# Reading a nanobody interface, swap by swap

The target is thiopurine S-methyltransferase from Halochromatium salexigens, possibly just one domain of it: MGLYRAGKRESLPRDVRHLAKLLPDGVRSLLITLEYDQSRMKGPPFSVAEREVRTLFEPSFQVETLSVFDALAESPRFRARGLEALSERIYRLQRCARTP

The starting binder is a nanobody: EVQLLESGGGLVQPGGSLRLSCAASGRTINNYIMGWFRQAPGKGREFVATIIVRYDVTYYGDSVKGRFTISRDNSKNTAYLQMNSLRAEDTAVYYCAAEELWDDDDDGDDGKAYWGQGTQVTVSS

Predicted starting complex, target first:
């Protein structure tokens, strides 16, 4: 059981493959991401959109969106960097049973 | 930097209750994910519960769901773990952990996790 934050874009596909190999079938984890217009801010932290989360994880995990928060009002540092929208997303990941 | 001090552990009979506290100093907890982990002798560290403090969003390990409740009090800069219906299998050292939710200076790493020293919980007849 783990808590993961997705913030380093270049290693994310490798990290997902690594998790898929290590985690037992049915194990649940919590994933937290930010989503914003990456053309407005370079990061870090980097934007990982829900579509990207599903593309990366759904081959090996069931993905359920648990919460989506409007994080911009609570984040003056990101507002000052020029963002006009920022969401913080929380997903439950459950490792799918492996198919032979 | 945040420093964490756990308290509230002890010896309790099966079916009993304890409340653990994790007092933070150095930084306010509002921008943190806080959690509890436990380690029984000869076993790896097991996730117990977590709270995203800003949103009061909680998640529990399957073995404790329905029996344990994580909460926080921002005015005391403290997270709590209420443990009810305790069982012998809950015997462990319980560690508080904290991790900053986001740090715009880091190039995508998970940030630095801070750990308390641990508090012993023993459930025995």
């Amino acid at each position: 059981m783990g808590l993961y934050r997705a913030g380093k874009r270049e290693s994310l596909p490798r990290d997902v493959r690594h998790l898929a190999k290590l985690l037992p079938d049915g194990v649940r984890s919590l994933l937290i991401t930010l989503e914003y217009d990456q053309s407005r801010m370079k990061g870090p932290p980097f934007s990982v959109a829900e579509r990207e989360v599903r593309t990366l994880f759904e081959p090996s995990f069931q993905v359920e969106t648990l919460s989506v928060f409007d994080a911009l009002a609570e984040s003056p540092r990101f507002r000052a960097r020029g963002l006009e929208a920022l969401s913080e997303r929380i997903y439950r990941l459950q490792r799918c049973a492996r198919t032979p | 930097e945040v420093q964490l001090l756990e308290s509230g552990g002890g010896l309790v009979q099966p079916g009993g209750s304890l409340r653990l506290s994790c007092a933070a100093s150095g930084r306010t907890i509002n921008n943190y994910i806080m959690g509890w982990f436990r380690q029984a002798p000869g076993k790896g560290r097991e996730f117990v519960a977590t709270i995203i403090v800003r949103y009061d969003v909680t998640y529990y390990g399957d073995s404790v769901k329905g029996r344990f409740t994580i909460s926080r009090d921002n005015s005391k800069n403290t997270a709590y773990l209420q443990m009810n219906s305790l069982r012998a299998e809950d015997t462990a050292v319980y560690y508080c952990a904290a991790e900053e939710l986001w740090d715009d200076d880091d190039d995508g790493d998970d940030g630095k996790a801070y750990w308390g020293q641990g508090t012993q919980v023993t459930v025995s007849s």

The site spans a set of target strands, where oily Leu3, Leu30, Ile32, Phe69 and Ile90 lie near charged Arg5 and Glu88, and a helical stretch bearing Arg77. The binder meets it mainly through two loops, CDR2 and CDR3. Numbering runs sequentially along each chain and follows no antibody scheme.

Every structure and binding outcome here is computed, and none is measured. Each mutant is compared with its parent, the best design up to that point.

## The CDR loops and the strands

With valine 57 to isoleucine and glutamate 100 to leucine, predicted binding worsens. The parent's Val57 rests on target Phe69 and Ile90, while its Glu100 hydrogen-bonds to target Arg5 through the backbone. The mutant has no reliable pose, so crowding by the larger isoleucine is only a guess.

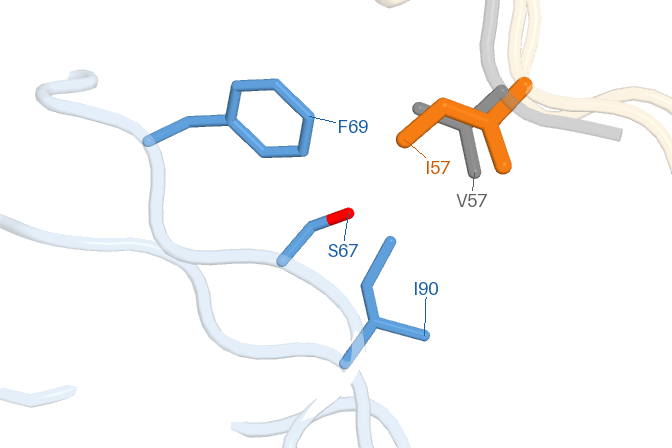
Valine 57 to isoleucine near target Ser67, Phe69 and Ile90, with the old side chain gray, the new one orange and the target's residues blue. Here and below, any dashes link polar atoms that lie close in one sampled model; the description keeps to bonds found in a majority of the models.

With isoleucine 33 to arginine, leucine 101 to valine, aspartate 106 to threonine and aspartate 107 to tyrosine, the modelled complex seems more loosely bound. Both aspartates only graze the target, but Ile33 and Leu101 lean on its Ile32. Putting a charge on that oily patch may be costly, though the mutant's placement is too uncertain to tell.

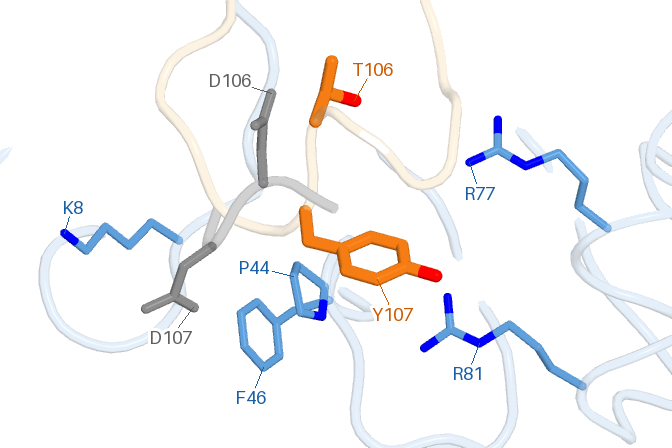
Aspartate 107 to tyrosine and aspartate 106 to threonine, laid onto the parent's pose near target Lys8, Pro44 and Arg77.

Following glutamate 100 to arginine and aspartate 104 to isoleucine, the binder is predicted to bind more strongly. Position 104 trades a salt bridge with target Arg77 for packing against Met41, Arg77, Phe78 and Arg81, and the binder's Asp103 takes over the bridge. Arg100 keeps the backbone bond to target Arg5, despite bringing a like charge close. Newly buried oily surface is a plausible source of the gain. This mutant becomes the parent.

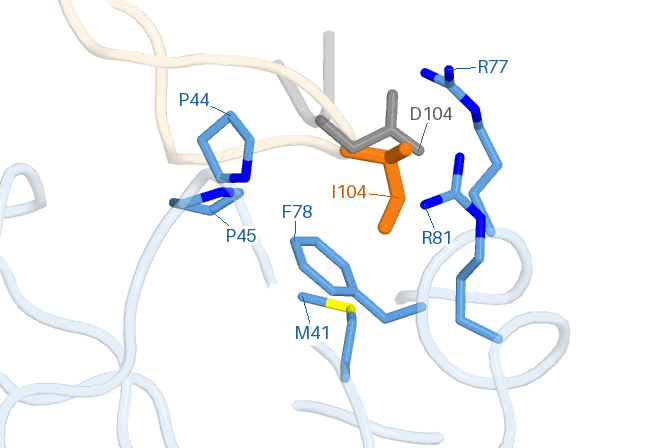
Aspartate 104 to isoleucine among target Met41, Arg77, Phe78 and Arg81.

The binder is next altered by isoleucine 33 to valine and tyrosine 55 to isoleucine, and its predicted grip loosens. Val33 just brushes target Leu3, where isoleucine packed against Leu3 and Ile32. Tyr55 lay on target Phe69 and hydrogen-bonded to Glu88. Isoleucine cannot make that bond, and it meets Leu66 and Ile90 in a different pose.

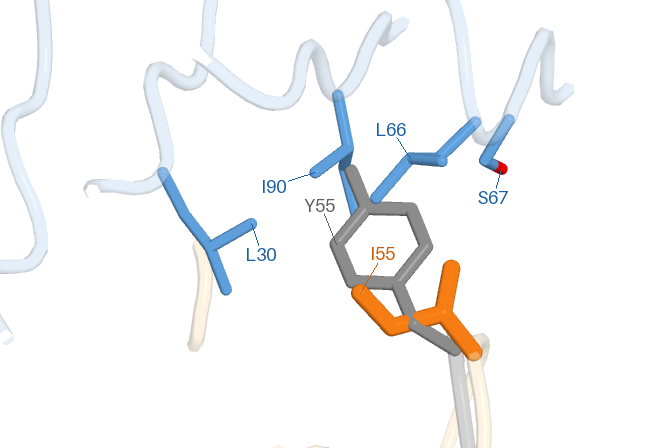
Tyrosine 55 to isoleucine near target Leu66 and Ile90, with the parent laid onto the new pose.

## CDR3 and the charged rim

Combining arginine 54 to tyrosine, isoleucine 104 to alanine, aspartate 106 to tryptophan and aspartate 109 to tryptophan yields a binder expected to grip far less firmly. No dependable pose emerges. The swaps remove the partners for salt bridges to target Glu88, Arg5 and Lys8, and alanine offers little to the patch around Phe78. Any of these could matter.

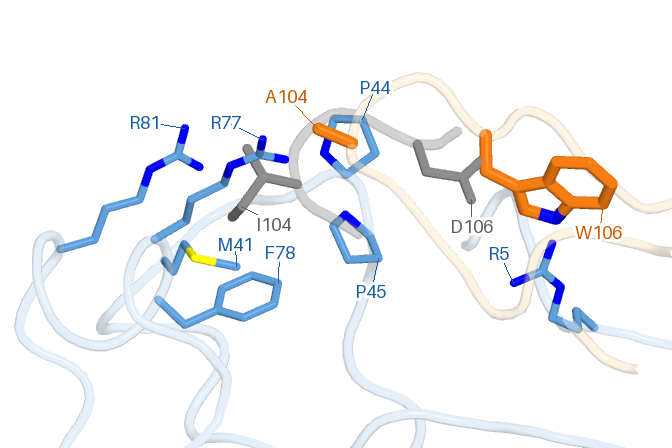
Isoleucine 104 to alanine and aspartate 106 to tryptophan near target Arg5, Arg77 and Phe78.

Versus the parent, a mutant with aspartate 103 to methionine, isoleucine 104 to glutamate, aspartate 105 to tyrosine and aspartate 110 to glutamate is predicted to bind much worse. The parent's Asp103 and Asp105 pair with target Arg77 and Arg81. Losing those charges while adding one at oily position 104 looks unhelpful, but there is no trustworthy pose to confirm it.

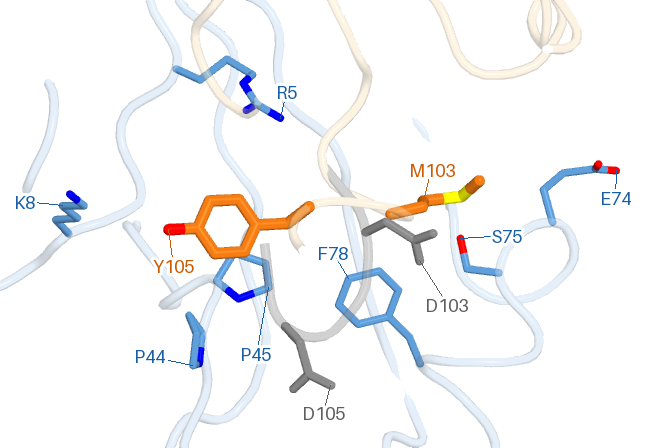
Aspartate 103 to methionine and aspartate 105 to tyrosine, laid onto the parent's pose near target Pro44, Pro45 and Phe78.

Predicted binding with leucine 101 to asparagine and aspartate 105 to threonine worsens. Asn101 finds a hydrogen bond to target Glu88, but gives up leucine's packing on Ile32 and backbone bond to Arg5. Thr105 loses both the salt bridge to target Arg81 and a backbone bond to Pro44. The pose shifts, and the new bond apparently fails to repay those losses.

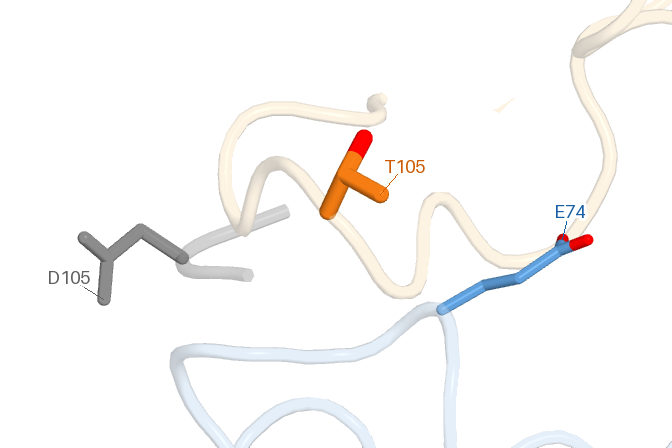
Aspartate 105 to threonine near target Glu74, with the parent laid onto the new pose.

With tyrosine 55 to phenylalanine, glutamate 99 to aspartate, isoleucine 104 to tyrosine and glycine 108 to leucine, the modelled complex seems far looser. Phenylalanine lacks the hydroxyl that bonds to target Glu88, aspartate has less reach toward Arg5, and the other swaps add bulk. The mutant cannot be placed with confidence, leaving the cause open.

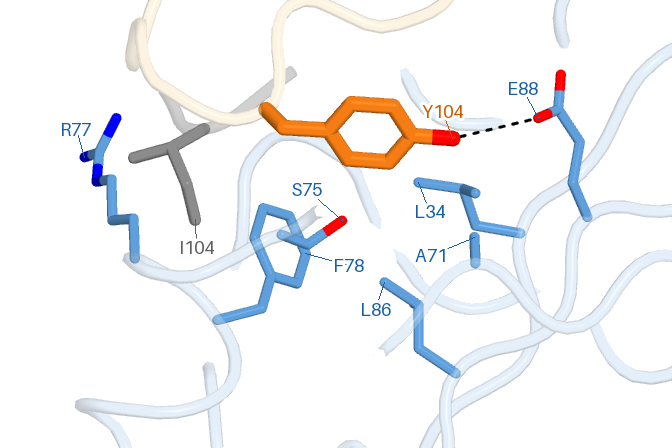
Isoleucine 104 to tyrosine near target Ser75, Arg77 and Phe78.

## The surface around Ile32 and Ile90

After isoleucine 52 to phenylalanine and arginine 100 to threonine, the binder is expected to bind about as strongly as before. The ring extends position 52's packing from target Ile90 to Leu30 and Ile32. Thr100 keeps the backbone bond to target Arg5 without the like charge. The contacts don't explain why this brings no gain, and the parent stays.

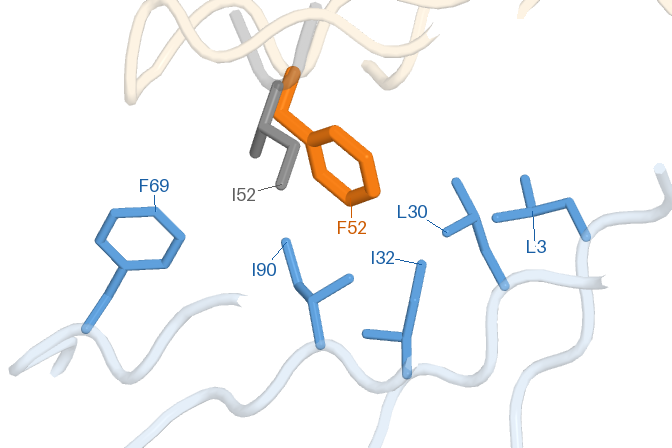
Isoleucine 52 to phenylalanine over target Leu30, Ile32 and Ile90.

Altered by tryptophan 102 to tyrosine, aspartate 103 to tyrosine, isoleucine 104 to aspartate and aspartate 109 to glycine, the binder has a much weaker predicted grip. The parent's Trp102 lies against target Arg5, Thr33, Leu34 and Pro45, and bonds to the Ile32 backbone. That fit is disturbed along with Ile104's packing and the salt bridges to target Arg77 and Lys8, and no convincing pose remains.

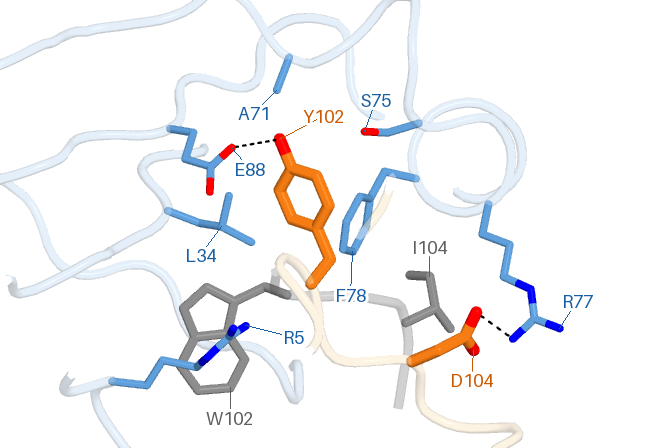
Tryptophan 102 to tyrosine and isoleucine 104 to aspartate near target Leu34, Arg77 and Phe78.

Tyrosine 55 to phenylalanine and glutamate 99 to aspartate, now without other swaps, yield a binder predicted to grip less firmly. The pose is again unresolved. Both swaps look conservative, yet one deletes a hydrogen-bond donor for target Glu88 and the other shortens the partner of Arg5. Precise polar reach may matter here.

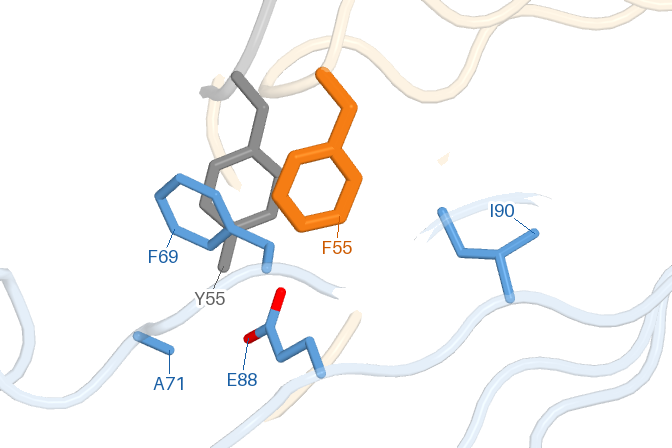
Tyrosine 55 to phenylalanine beside target Phe69, Glu88 and Ile90.

Against the parent, tryptophan 102 to tyrosine with aspartate 103 to tyrosine is computed to bind far worse. This pair is enough for a large loss even with Ile104 intact. Lacking a firm pose, we cannot separate the changed ring at 102 from the bulk and missing charge at 103, which had paired with target Arg77.

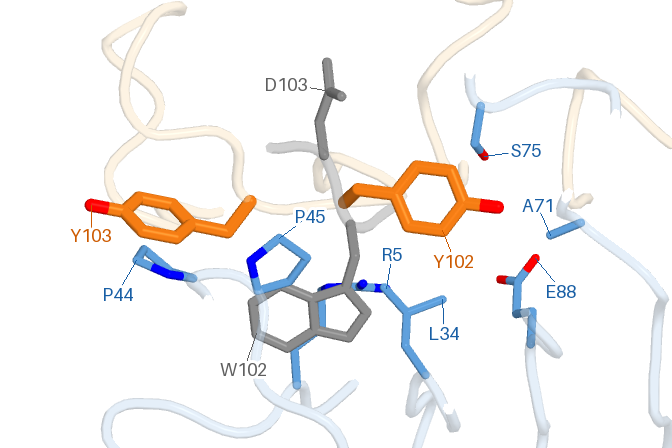
Tryptophan 102 to tyrosine and aspartate 103 to tyrosine near target Arg5, Leu34 and Pro45.

## CDR2 and the region around Glu88

With tyrosine 55 to histidine and glycine 111 to aspartate, predicted binding improves. Tyrosine touched target Phe69 and bonded to Glu88. In a shifted pose, histidine hydrogen-bonds to both Ser67 and Glu88 and nestles against Phe69 and Ile90. Its compact ring, with two polar nitrogens, seems well matched to this mixed surface. Position 111 only skims target Arg5 either way. Both swaps carry forward.

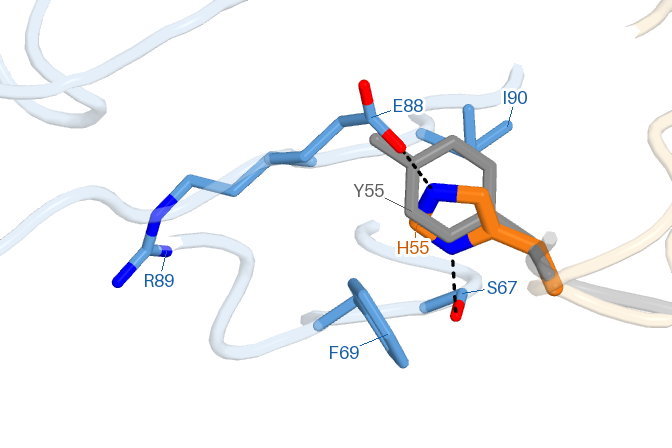
Tyrosine 55 to histidine among target Ser67, Phe69, Glu88 and Ile90, with the parent laid onto the new pose.

With histidine 55 back to tyrosine and alanine 113 to leucine, the predicted complex seems much more loosely bound. Tyr55 keeps target Phe69 and Glu88 but loses Ser67 and Ile90. The pose moves, and the binder's Leu101 comes off target Ile32. Position 113 has no steady contact before or after, which points toward histidine's loss without proving it responsible.

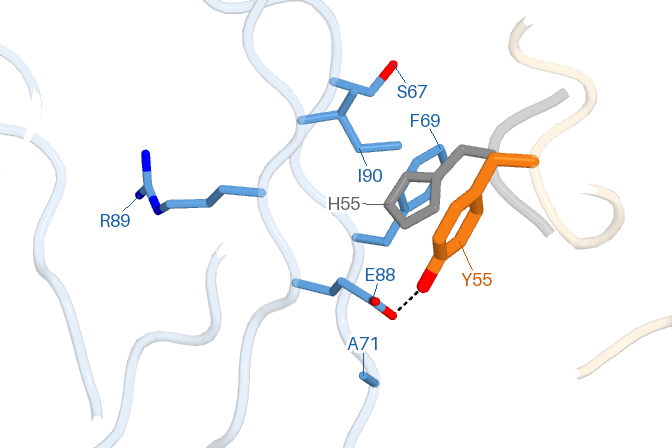
Histidine 55 to tyrosine near target Ser67, Phe69 and Glu88.

Following asparagine 31 to glycine, aspartate 56 to asparagine, tryptophan 102 to phenylalanine and alanine 113 to isoleucine, the binder is modelled as binding more strongly. Of these positions, only 102 steadily touches the target. Phenylalanine keeps Ile32, Thr33 and Leu34, while giving up Arg5, Pro45 and a hydrogen bond to Glu88. The binder's Ile104 leaves target Arg77 and gains packing and a backbone bond with Ser75. The smaller ring may let the loop settle differently, though the other swaps could also shape the loops. This is the new parent.

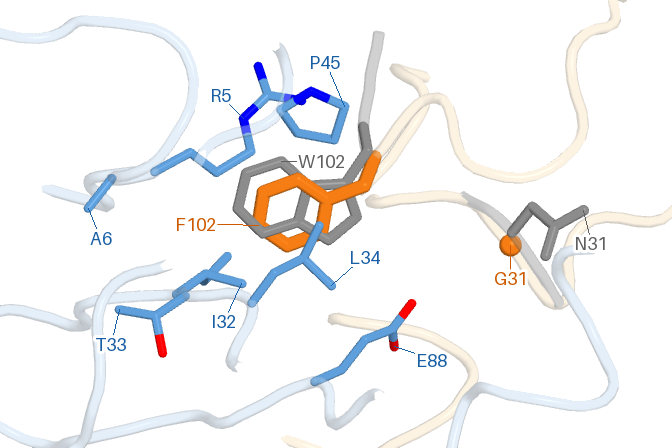
Tryptophan 102 to phenylalanine and asparagine 31 to glycine, with target Ile32, Thr33, Leu34 and Glu88.

The binder then takes histidine 55 to tyrosine, tyrosine 59 to serine, leucine 101 to methionine and aspartate 111 to asparagine, and its predicted grip loosens sharply. In a shifted pose, position 55 again loses target Ser67 and Ile90. Ser59 lets go of target Met1 and Gly2, and Met101 loses both Ile32 and the backbone bond to Arg5. A new bond from Asn111 to target Arg5 seems too little to compensate.

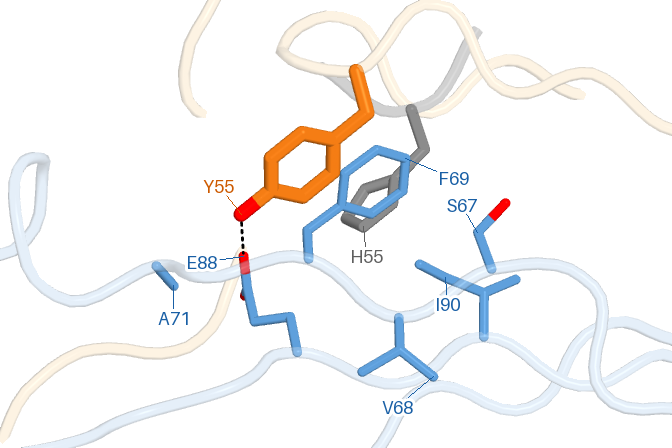
Histidine 55 to tyrosine beside target Ser67, Phe69, Glu88 and Ile90.

Tyrosine 59 to serine with aspartate 103 to serine yields a binder expected to grip about as firmly. Tyr59's packing and hydrogen bonds to the backbone of target Met1 and Gly2 vanish, leaving a faint touch on Leu30. Position 103 only grazes target Pro45 before and after. New contacts elsewhere, including a salt bridge from the binder's Arg54 to target Glu74, may offset the loss. The parent is kept.

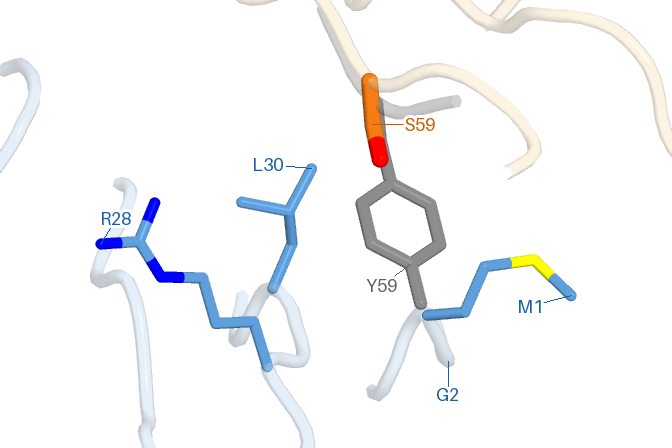
Tyrosine 59 to serine near target Met1, Gly2 and Leu30.

## The whole interface

The best design carries Gly31, His55, Asn56, Arg100, Phe102, Ile104, Asp111 and Ile113. It is predicted to bind far better than the start, with moderate confidence in its interface: EVQLLESGGGLVQPGGSLRLSCAASGRTINGYIMGWFRQAPGKGREFVATIIVRHNVTYYGDSVKGRFTISRDNSKNTAYLQMNSLRAEDTAVYYCAAERLFDIDDDGDDDKIYWGQGTQVTVSS

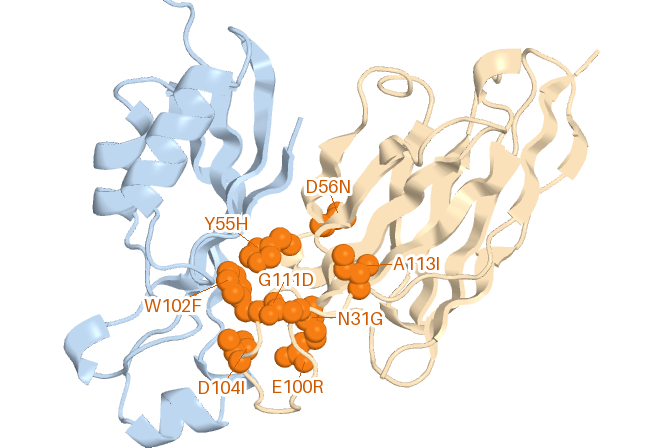
The final complex, with the target pale blue, the binder pale orange and side chains that differ from the start as orange spheres.

The predictions favor an oily core with well-placed polar partners. The binder's Ile33, Ile52, Val57, Leu101 and Phe102 cover the target's strands around Leu3, Leu30, Ile32, Leu34 and Ile90, while Ile104 meets Ser75 and Phe78. Position 55 appears to want a small polar ring, with histidine linking target Ser67 and Glu88. The binder's Arg54 pairs with Glu88 too, and its Glu99 and the backbone at 100 and 101 hold target Arg5.

Binder positions 52, 59 and 100 look more forgiving, as does 103 once it has no salt bridge. The predictions argue against giving up His55, shortening Glu99, replacing Ile33, Leu101 or Ile104, and trading CDR3's salt-bridging aspartates for bulky rings. Since every swap arrives with others, these preferences remain inferences from combinations.